The target was a DUF4926 domain-containing protein from Cyanobacteriota.

Target sequence: MSQIKEYDVVALTENVQAIHKETGQPILLQRGQVGTVVMVFDREAFLIDFSDSKGTTYAMETLPASKLMHLIYEPTEYAK

Starting nanobody, numbered sequentially along the chain: EVQLVESGGGVVQPGGSLRLSCAASGFSLRFATMYWYRQAAGIERELIASIYPNGDISYVDSVKGRFTISRDNSENTMYLQMNSLRAEDTGLYYCAAEYVVFGVDTPPEVRYYWGQGTLVTVSS

Here is the predicted structure of the unmutated complex.
């Protein structure tokens, strides 16, 4: 399995308290919430963009790899 | 050791301007999410501006067009330029940081650090 990299799509593996980017109010991001990696810090932490269906960012959070699941759209070839 | 030191607060008349500084040490603010909060007497702290590691910036509506957040990576310092100040802008202004600490043989931790605040008073 390759490491999470810039522009990968990821999901939260646990609930995360965050701040709504436009209102400044606390919000709870839930396990399963989907975001996109927009910056990588030393392959162990990532800035994640959480956008709504219209492409508007509602939260942006720095999260460690342990709170993220890399989402895979295409099948991976089997290593034998 | 991590430190955030605010400065630049003071007393100003309505319509005036102030520039706040937040000097950071113990981490590079370039790679942290940096915030300005303010707190009026008897009210919970409110976020007013953010600057993200990728350069994105956000403001709450009450300060849009009047306040400008910026950073100087070479001085490891964040600024808040406050123009067209109003009485309701009076309060204690804090900078804050969200950054990652990488441990040996432990998962990375997201940590938050708060400055001590600098007082801004807008009065006629």
């Amino acid at each position: 399995m390759s490491q999470i990299k810039e522009y990968d799509v990821v999901a939260l593996t646990e609930n995360v308290q965050a701040i709504h980017k436009e209102t400044g109010q606390p919000i709870l991001l839930q396990r399963g919430q989907v975001g996109t990696v927009v910056m990588v810090f030393d392959r162990e932490a990532f800035l994640i963009d959480f956008s709504d269906s219209k492409g508007t960012t509602y939260a942006m959070e720095t999260l460690p790899a342990s709170k993220l699941m890399h989402l895979i759209y295409e099948p991976t070839e089997y290593a034998k | 050791e991590v430190q955030l030191v605010e400065s630049g607060g003071g007393v100003v008349q309505p319509g005036g301007s102030l520039r706040l500084s937040c000097a950071a040490s113990g981490f590079s603010l370039r790679f942290a999410t940096m915030y300005w909060y303010r707190q009026a007497a008897g009210i919970e702290r409110e976020l007013i501006a953010s600057i993200y590691p990728n350069g994105d910036i956000s403001y709450v509506d009450s300060v849009k067009g009047r306040f400008t957040i910026s950073r100087d990576n070479s001085e490891n310092t964040m600024y808040l330029q406050m123009n067209s100040l109003r009485a309701e802008d009076t309060g204690l202004y804090y900078c804050a940081a969200e950054y990652v600490v990488f441990g040996v043989d432990t998962p990375p931790e997201v940590r938050y650090y708060w400055g001590q605040g600098t007082l801004v008073t807008v009065s006629s």

Every structure and binding outcome here came from computation rather than experiment.

## Mutant 1

Changing the binder's phenylalanine 31 to tyrosine (CDR1), serine 58 to phenylalanine (CDR2) and phenylalanine 102 to histidine (CDR3) was predicted to be strongly deleterious, so the starting design remained the incumbent. Ser58 had hydrogen-bonded to the backbone and side chain of target Lys21; phenylalanine, lacking a hydroxyl, only rested against it. His102 merely grazed target Glu44 and Ala45, where Phe102 had packed. Either loss could have contributed, while Tyr31 kept the contact with target Phe41.

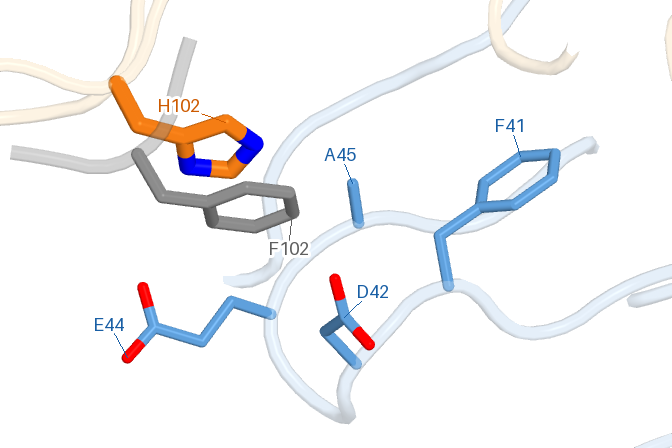
Phenylalanine 102 to histidine, with the old side chain gray, the new one orange, and target Phe41, Asp42, Glu44 and Ala45 blue. In every panel, a dashed line is a polar contact in that particular model; the text goes by what most predictions agree on, which may be fewer bonds.

## Mutant 2

With phenylalanine 31 to isoleucine and, in CDR2, asparagine 54 to tryptophan, the binder greatly underperformed the incumbent in silico. Phe31 had lain against target Phe41 and Asn54 against target Leu47, but the mutant could not be placed reliably. Tryptophan may have been too bulky there.

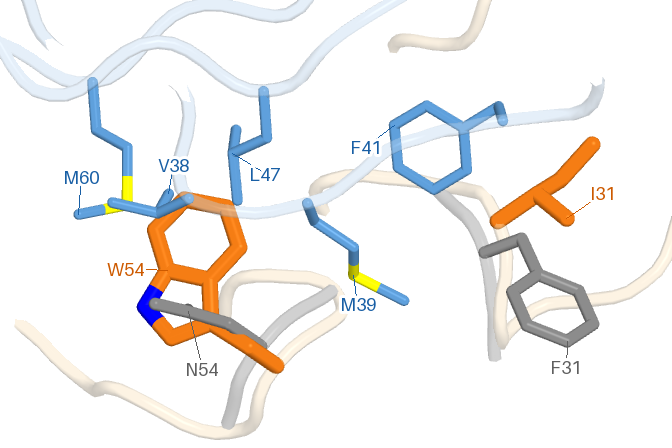
Asparagine 54 to tryptophan and phenylalanine 31 to isoleucine, overlaid on the incumbent's pose near target Met39, Phe41 and Leu47.

## Mutant 3

Asparagine 54 to valine, with proline 108 to methionine in CDR3, was predicted to destabilize the complex severely. The original residues had touched target Leu47 and Pro64, respectively. No trustworthy binding mode emerged, so the contacts could not explain the loss.

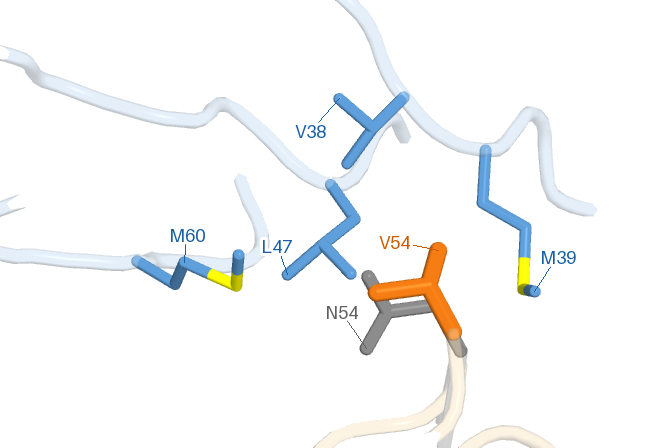
Asparagine 54 to valine, beside target Val38, Met39, Leu47 and Met60.

## Mutant 4

The CDR2 changes tyrosine 52 to arginine and asparagine 54 to tryptophan were predicted to be highly deleterious. Tyr52 had packed against target Lys21 and Met60. Arginine would bring positive charge near that lysine, and tryptophan might crowd target Leu47, but the mutant's placement was too uncertain to confirm either idea.

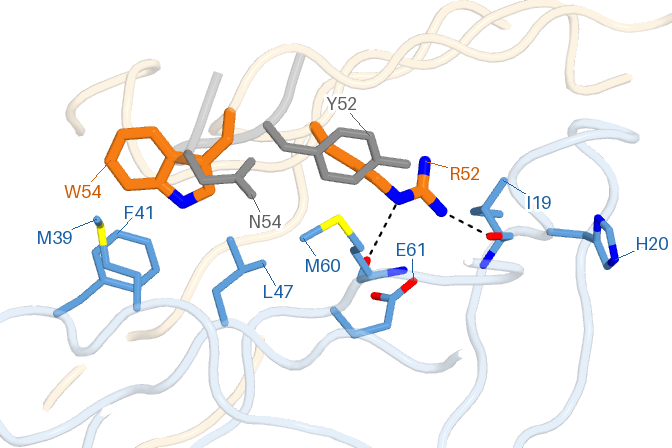
Tyrosine 52 to arginine and asparagine 54 to tryptophan, near target Leu47, Met60 and Glu61.

## Mutant 5

Aspartate 56 to asparagine and tyrosine 59 to tryptophan, both in CDR2, underperformed the incumbent in silico. Asn56 stayed against target Met60 and added a hydrogen bond to target Lys21, while either ring at binder position 59 only brushed target Glu22. Elsewhere, binder Phe102 lost contact with target Glu44, which may have helped outweigh the new bond.

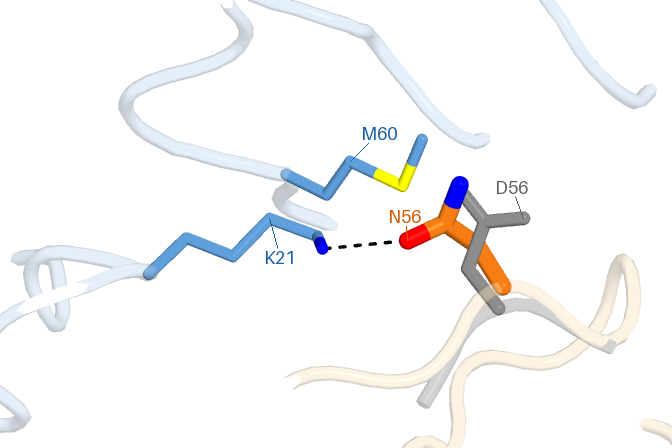
Aspartate 56 to asparagine, with target Lys21 and Met60.

## Mutant 6

A large destabilization was predicted for valine 100 to tryptophan with proline 108 to tyrosine. In CDR3, Val100 had sat against target Ala45 and Thr62, and Pro108 against target Pro64. The mutant had no dependable docked structure, perhaps because large rings could not fit where compact side chains had been.

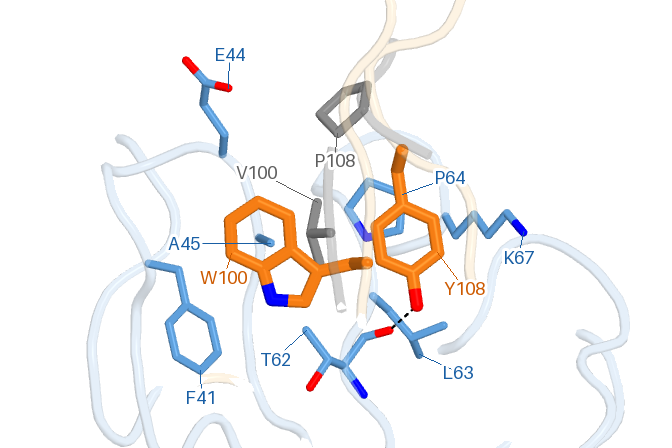
Valine 100 to tryptophan and proline 108 to tyrosine, near target Ala45, Thr62 and Pro64.

## Mutant 7

Tyrosine 52 to phenylalanine, serine 58 to tyrosine and tyrosine 112 to asparagine (CDR3) together underperformed the incumbent by a wide margin in silico. The binding geometry became uncertain. Tyr112 had scarcely reached target Glu61, whereas Tyr52 and Ser58 both engaged target Lys21. As in mutant 1, replacing the small hydrogen-bonding serine with a ring was a plausible cause.

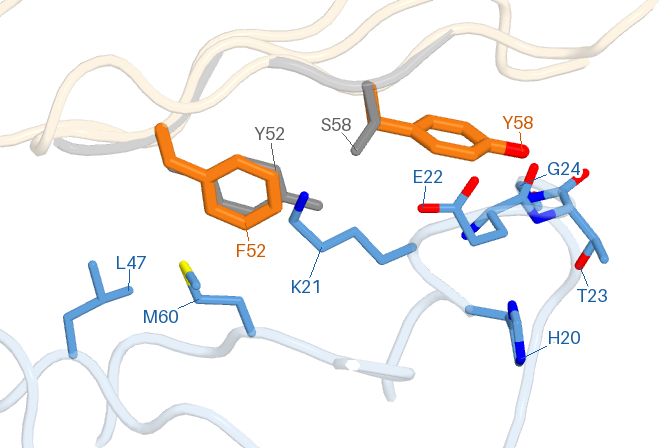
Tyrosine 52 to phenylalanine and serine 58 to tyrosine, overlaid on the incumbent's pose near target Lys21, Glu22 and Met60.

## Mutant 8

In CDR2, proline 53 to asparagine and aspartate 56 to glutamine were predicted to destabilize the complex greatly. Pro53 had nestled against target Met39, Phe41 and Leu47, and Asp56 against target Met60. The new contacts could not be established, but a polar amide probably suited proline's hydrophobic patch poorly.

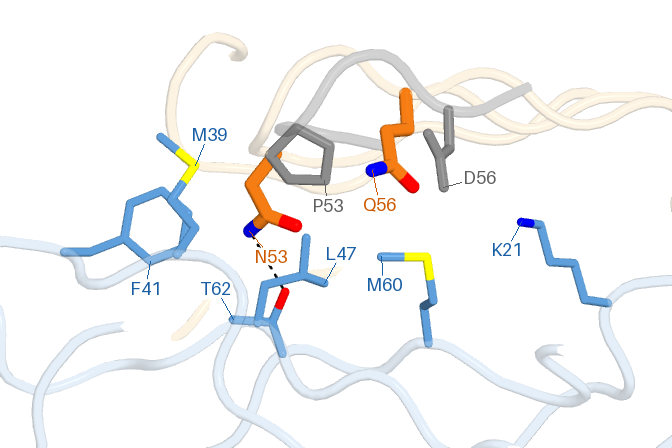
Proline 53 to asparagine and aspartate 56 to glutamine, with target Met39, Phe41, Leu47 and Met60.

## Mutant 9

Phenylalanine 31 to tyrosine, with valine 110 to isoleucine in CDR3, was predicted to be beneficial, and this mutant became the incumbent. Tyr31 preserved the packing against target Phe41. Val110 had only skimmed target Thr62 and Pro64, whereas isoleucine, one carbon larger, packed against both. Filling that gap was a likely source of the gain, although neither change was tested alone.

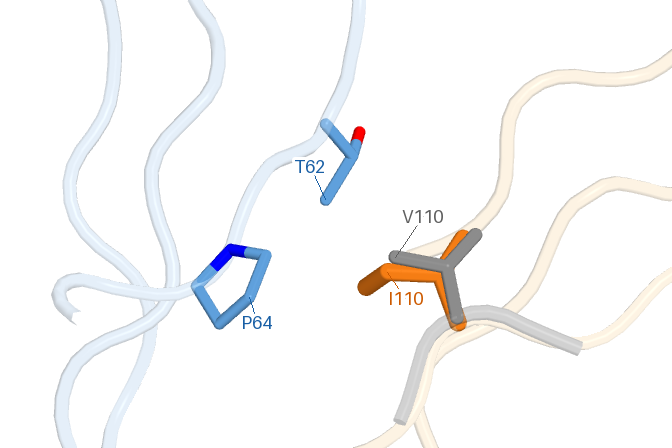
Valine 110 to isoleucine, beside target Thr62 and Pro64.

## Mutant 10

Combining tyrosine 35 to histidine (CDR1), phenylalanine 102 to serine and tyrosine 112 to aspartate was predicted to be strongly deleterious. In the incumbent, Tyr35 met target Ile19, and Phe102 now lay against target Phe41 and Asp42. No reliable arrangement was found for the mutant. Serine may have offered too little packing surface, and Asp112 may have repelled target Glu61.

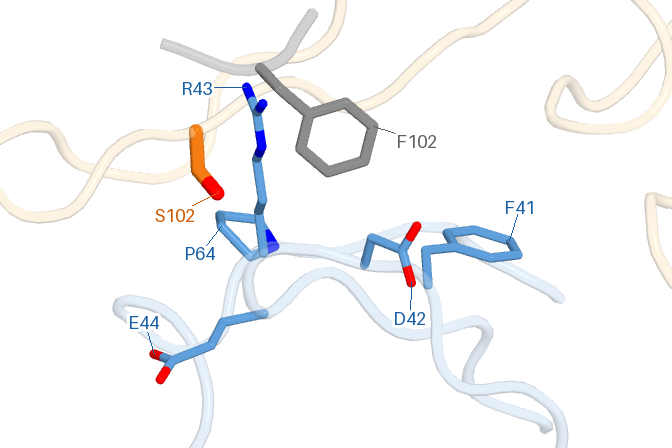
Phenylalanine 102 to serine, overlaid on the incumbent's pose near target Phe41, Asp42 and Glu44.

## Mutant 11

The CDR3 changes glutamate 98 to lysine, tyrosine 99 to threonine and valine 100 to proline were predicted to stabilize the complex, and all were carried forward. Glu98 had held a negative charge near target Glu61; Lys98 formed a salt bridge with it instead. Binder position 99 made no lasting contact before or after. Val100, by then resting on target Phe41, gave way to a proline against target Thr62. Turning repulsion into attraction was the simplest explanation, though proline may also have stiffened the loop.

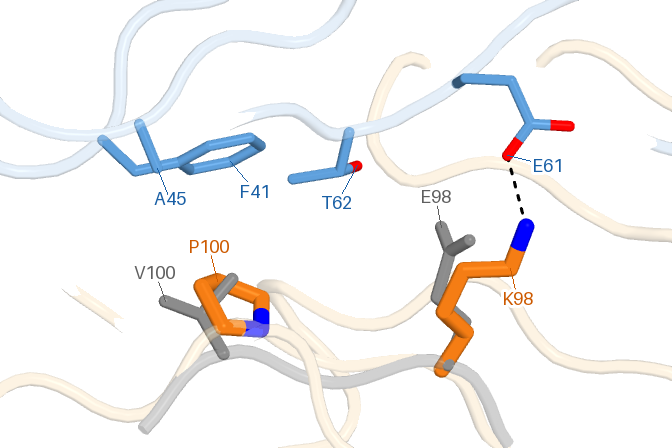
Glutamate 98 to lysine and valine 100 to proline, with target Phe41, Glu61 and Thr62.

## Mutant 12

With proline 108 to valine and tyrosine 112 to serine, the binder outperformed the incumbent in silico and replaced it. Val108 touched target Glu44 and Pro64 just as proline had, and neither Tyr112 nor Ser112 engaged the target steadily, so direct contacts did not explain the gain. Binder Pro100 did pick up target Phe41, suggesting that CDR3 had settled differently.

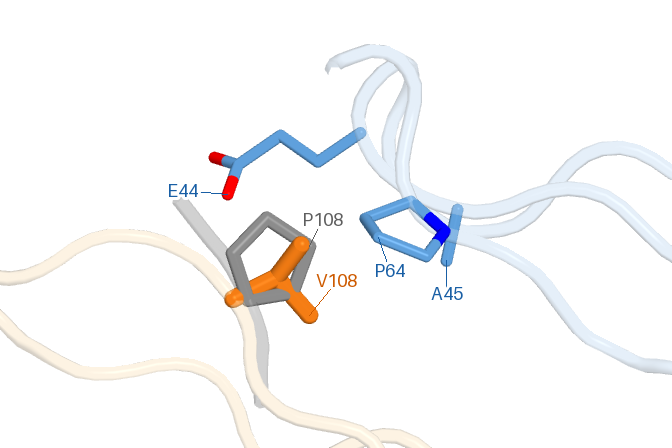
Proline 108 to valine, beside target Glu44, Ala45 and Pro64.

## Mutant 13

Proline 53 to tyrosine and aspartate 56 to tryptophan were predicted to be severely deleterious. Pro53 had fitted against target Met39, Phe41 and Leu47, and Asp56 against target Met60, but the mutant found no convincing position. Aromatic rings often suit hydrophobic surfaces; here there may have been no room for them.

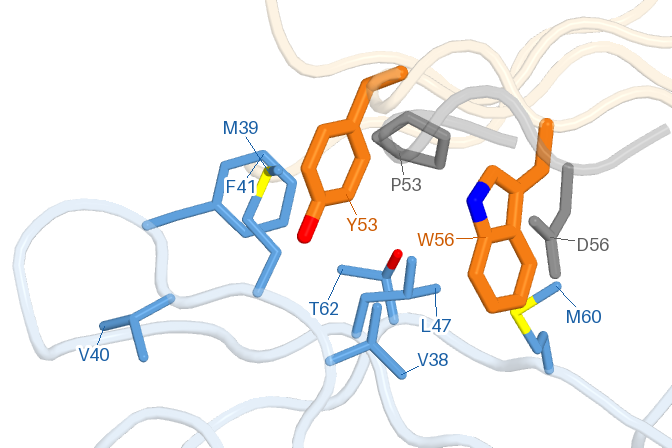
Proline 53 to tyrosine and aspartate 56 to tryptophan, near target Met39, Phe41, Leu47 and Met60.

## Mutant 14

Together, aspartate 56 to asparagine, proline 100 to serine and isoleucine 110 to phenylalanine greatly underperformed the incumbent in silico. Asn56 again hydrogen-bonded to target Lys21, and Phe110 exchanged target Leu63 for Ala45. Ser100, however, gave up proline's packing against target Phe41 and Thr62. Binder Phe102 also left target Phe41, binder Asn54 left target Met39, and framework Lys64 lost its salt bridge to target Glu22. Such scattered losses suggested a shift across the interface.

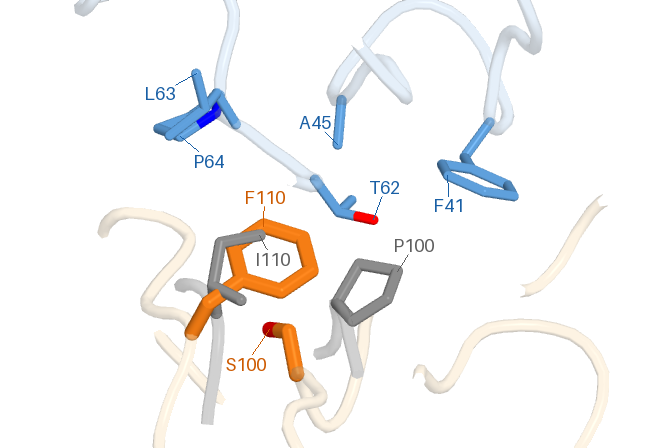
Isoleucine 110 to phenylalanine and proline 100 to serine, with target Phe41, Ala45, Thr62, Leu63 and Pro64.

## Mutant 15

Tyrosine 31 to leucine, isoleucine 110 to valine and arginine 111 to lysine (CDR3) were predicted to be neutral, and the incumbent stayed. Leu31 still packed against target Phe41, so a ring seemed dispensable there. Val110 kept target Thr62 and Leu63 but lost Pro64, while binder position 111 had no steady partner either way. Isoleucine's extra reach was apparently not essential in this setting.

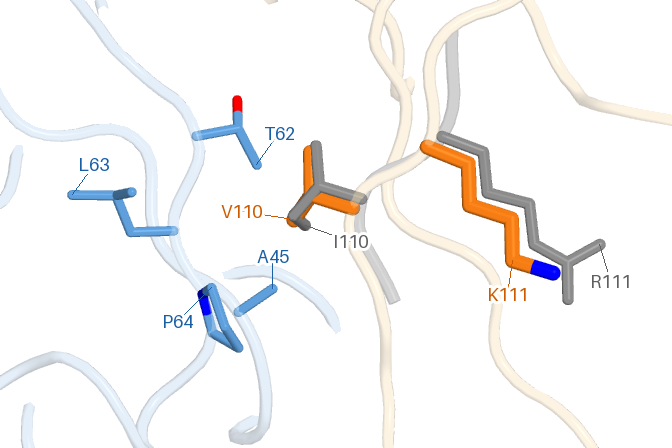
Isoleucine 110 to valine and arginine 111 to lysine, near target Thr62, Leu63 and Pro64.

## Mutant 16

Changing tyrosine 35 to asparagine and tyrosine 59 to methionine roughly matched the incumbent in silico, and neither change was kept. Asn35 no longer reached target Ile19, and Met59, like tyrosine, only grazed target Glu22. Binder Lys64 lost its salt bridge to that glutamate, but binder Ile57 gained a backbone hydrogen bond with target Lys21, possibly compensating.

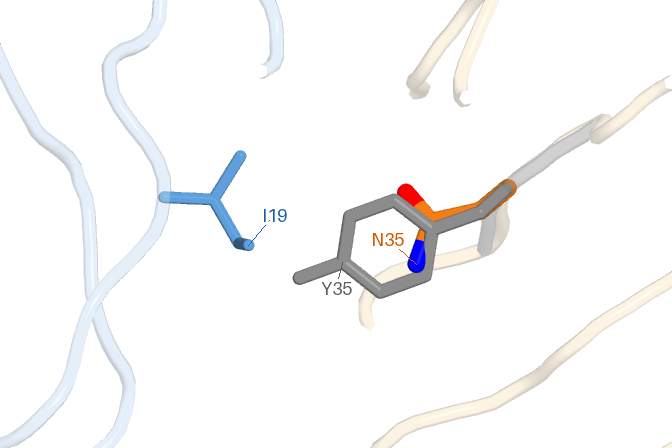
Tyrosine 35 to asparagine, beside target Ile19.

## Mutant 17

Reverting tyrosine 31 to phenylalanine, proline 100 to valine and valine 108 to proline was predicted to destabilize the complex. Phe31 retained target Phe41, but Val100 traded that partner for target Ala45, and Pro108 lacked valine's contact with target Glu44. Binder Phe102 and Lys64 also parted from target Asp42 and Glu22, respectively. The incumbent's residues may therefore have helped seat their neighbors.

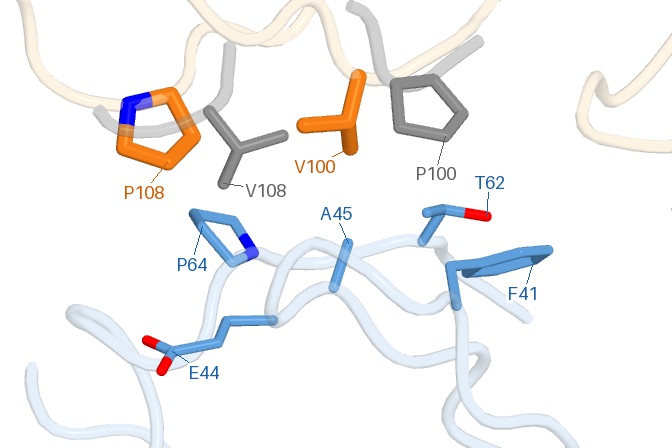
Proline 100 to valine and valine 108 to proline, with target Phe41, Glu44, Ala45, Thr62 and Pro64.

## Mutant 18

Proline 53 to tyrosine with asparagine 54 to tyrosine was predicted to be highly deleterious. Both original residues had leaned on target Met39 and Leu47, and Pro53 on target Phe41 too. The mutant could not be positioned with confidence, consistent with crowding or a distorted CDR2.

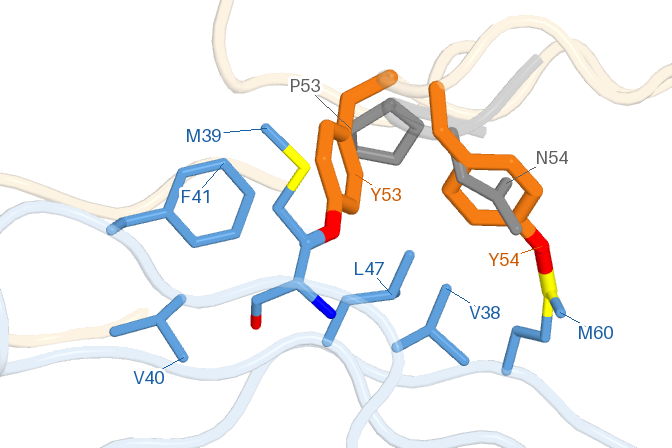
Proline 53 to tyrosine and asparagine 54 to tyrosine, near target Met39, Phe41 and Leu47.

## What the predictions favored

The best design was mutant 12, which far outperformed the start in silico and had a confidently predicted interface. It carried Tyr31, Lys98, Thr99, Pro100, Val108, Ile110 and Ser112.

Final sequence: EVQLVESGGGVVQPGGSLRLSCAASGFSLRYATMYWYRQAAGIERELIASIYPNGDISYVDSVKGRFTISRDNSENTMYLQMNSLRAEDTGLYYCAAKTPVFGVDTPVEIRSYWGQGTLVTVSS

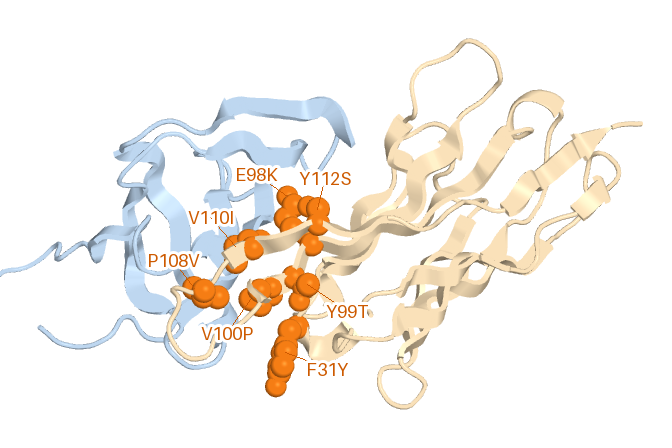
The final complex, with the target pale blue, the binder pale orange and side chains that differ from the start as orange spheres.

The predictions favored keeping the binder's CDR2 intact: compact Pro53 and Asn54 on the target's Met39, Phe41 and Leu47 patch, Tyr52 and Asp56 against target Met60, and a small, hydrogen-bonding Ser58 at target Lys21. In CDR1, position 31 accepted an aromatic ring or leucine against target Phe41, and Tyr35 appeared replaceable.

In CDR3, they favored a positive charge at 98 opposite target Glu61, proline at 100 against target Phe41 and Thr62, and phenylalanine at 102 across target Phe41, Asp42 and Glu44. Branched aliphatic side chains at 108 and 110 suited the surface around target Pro64.

Because changes always came in groups, these preferences remained inferences. On that evidence, the predictions favored avoiding large rings at binder positions 53, 54, 56, 58, 100, 108 and 110, small polar replacements at 53, 100 and 102, and a negative charge facing target Glu61.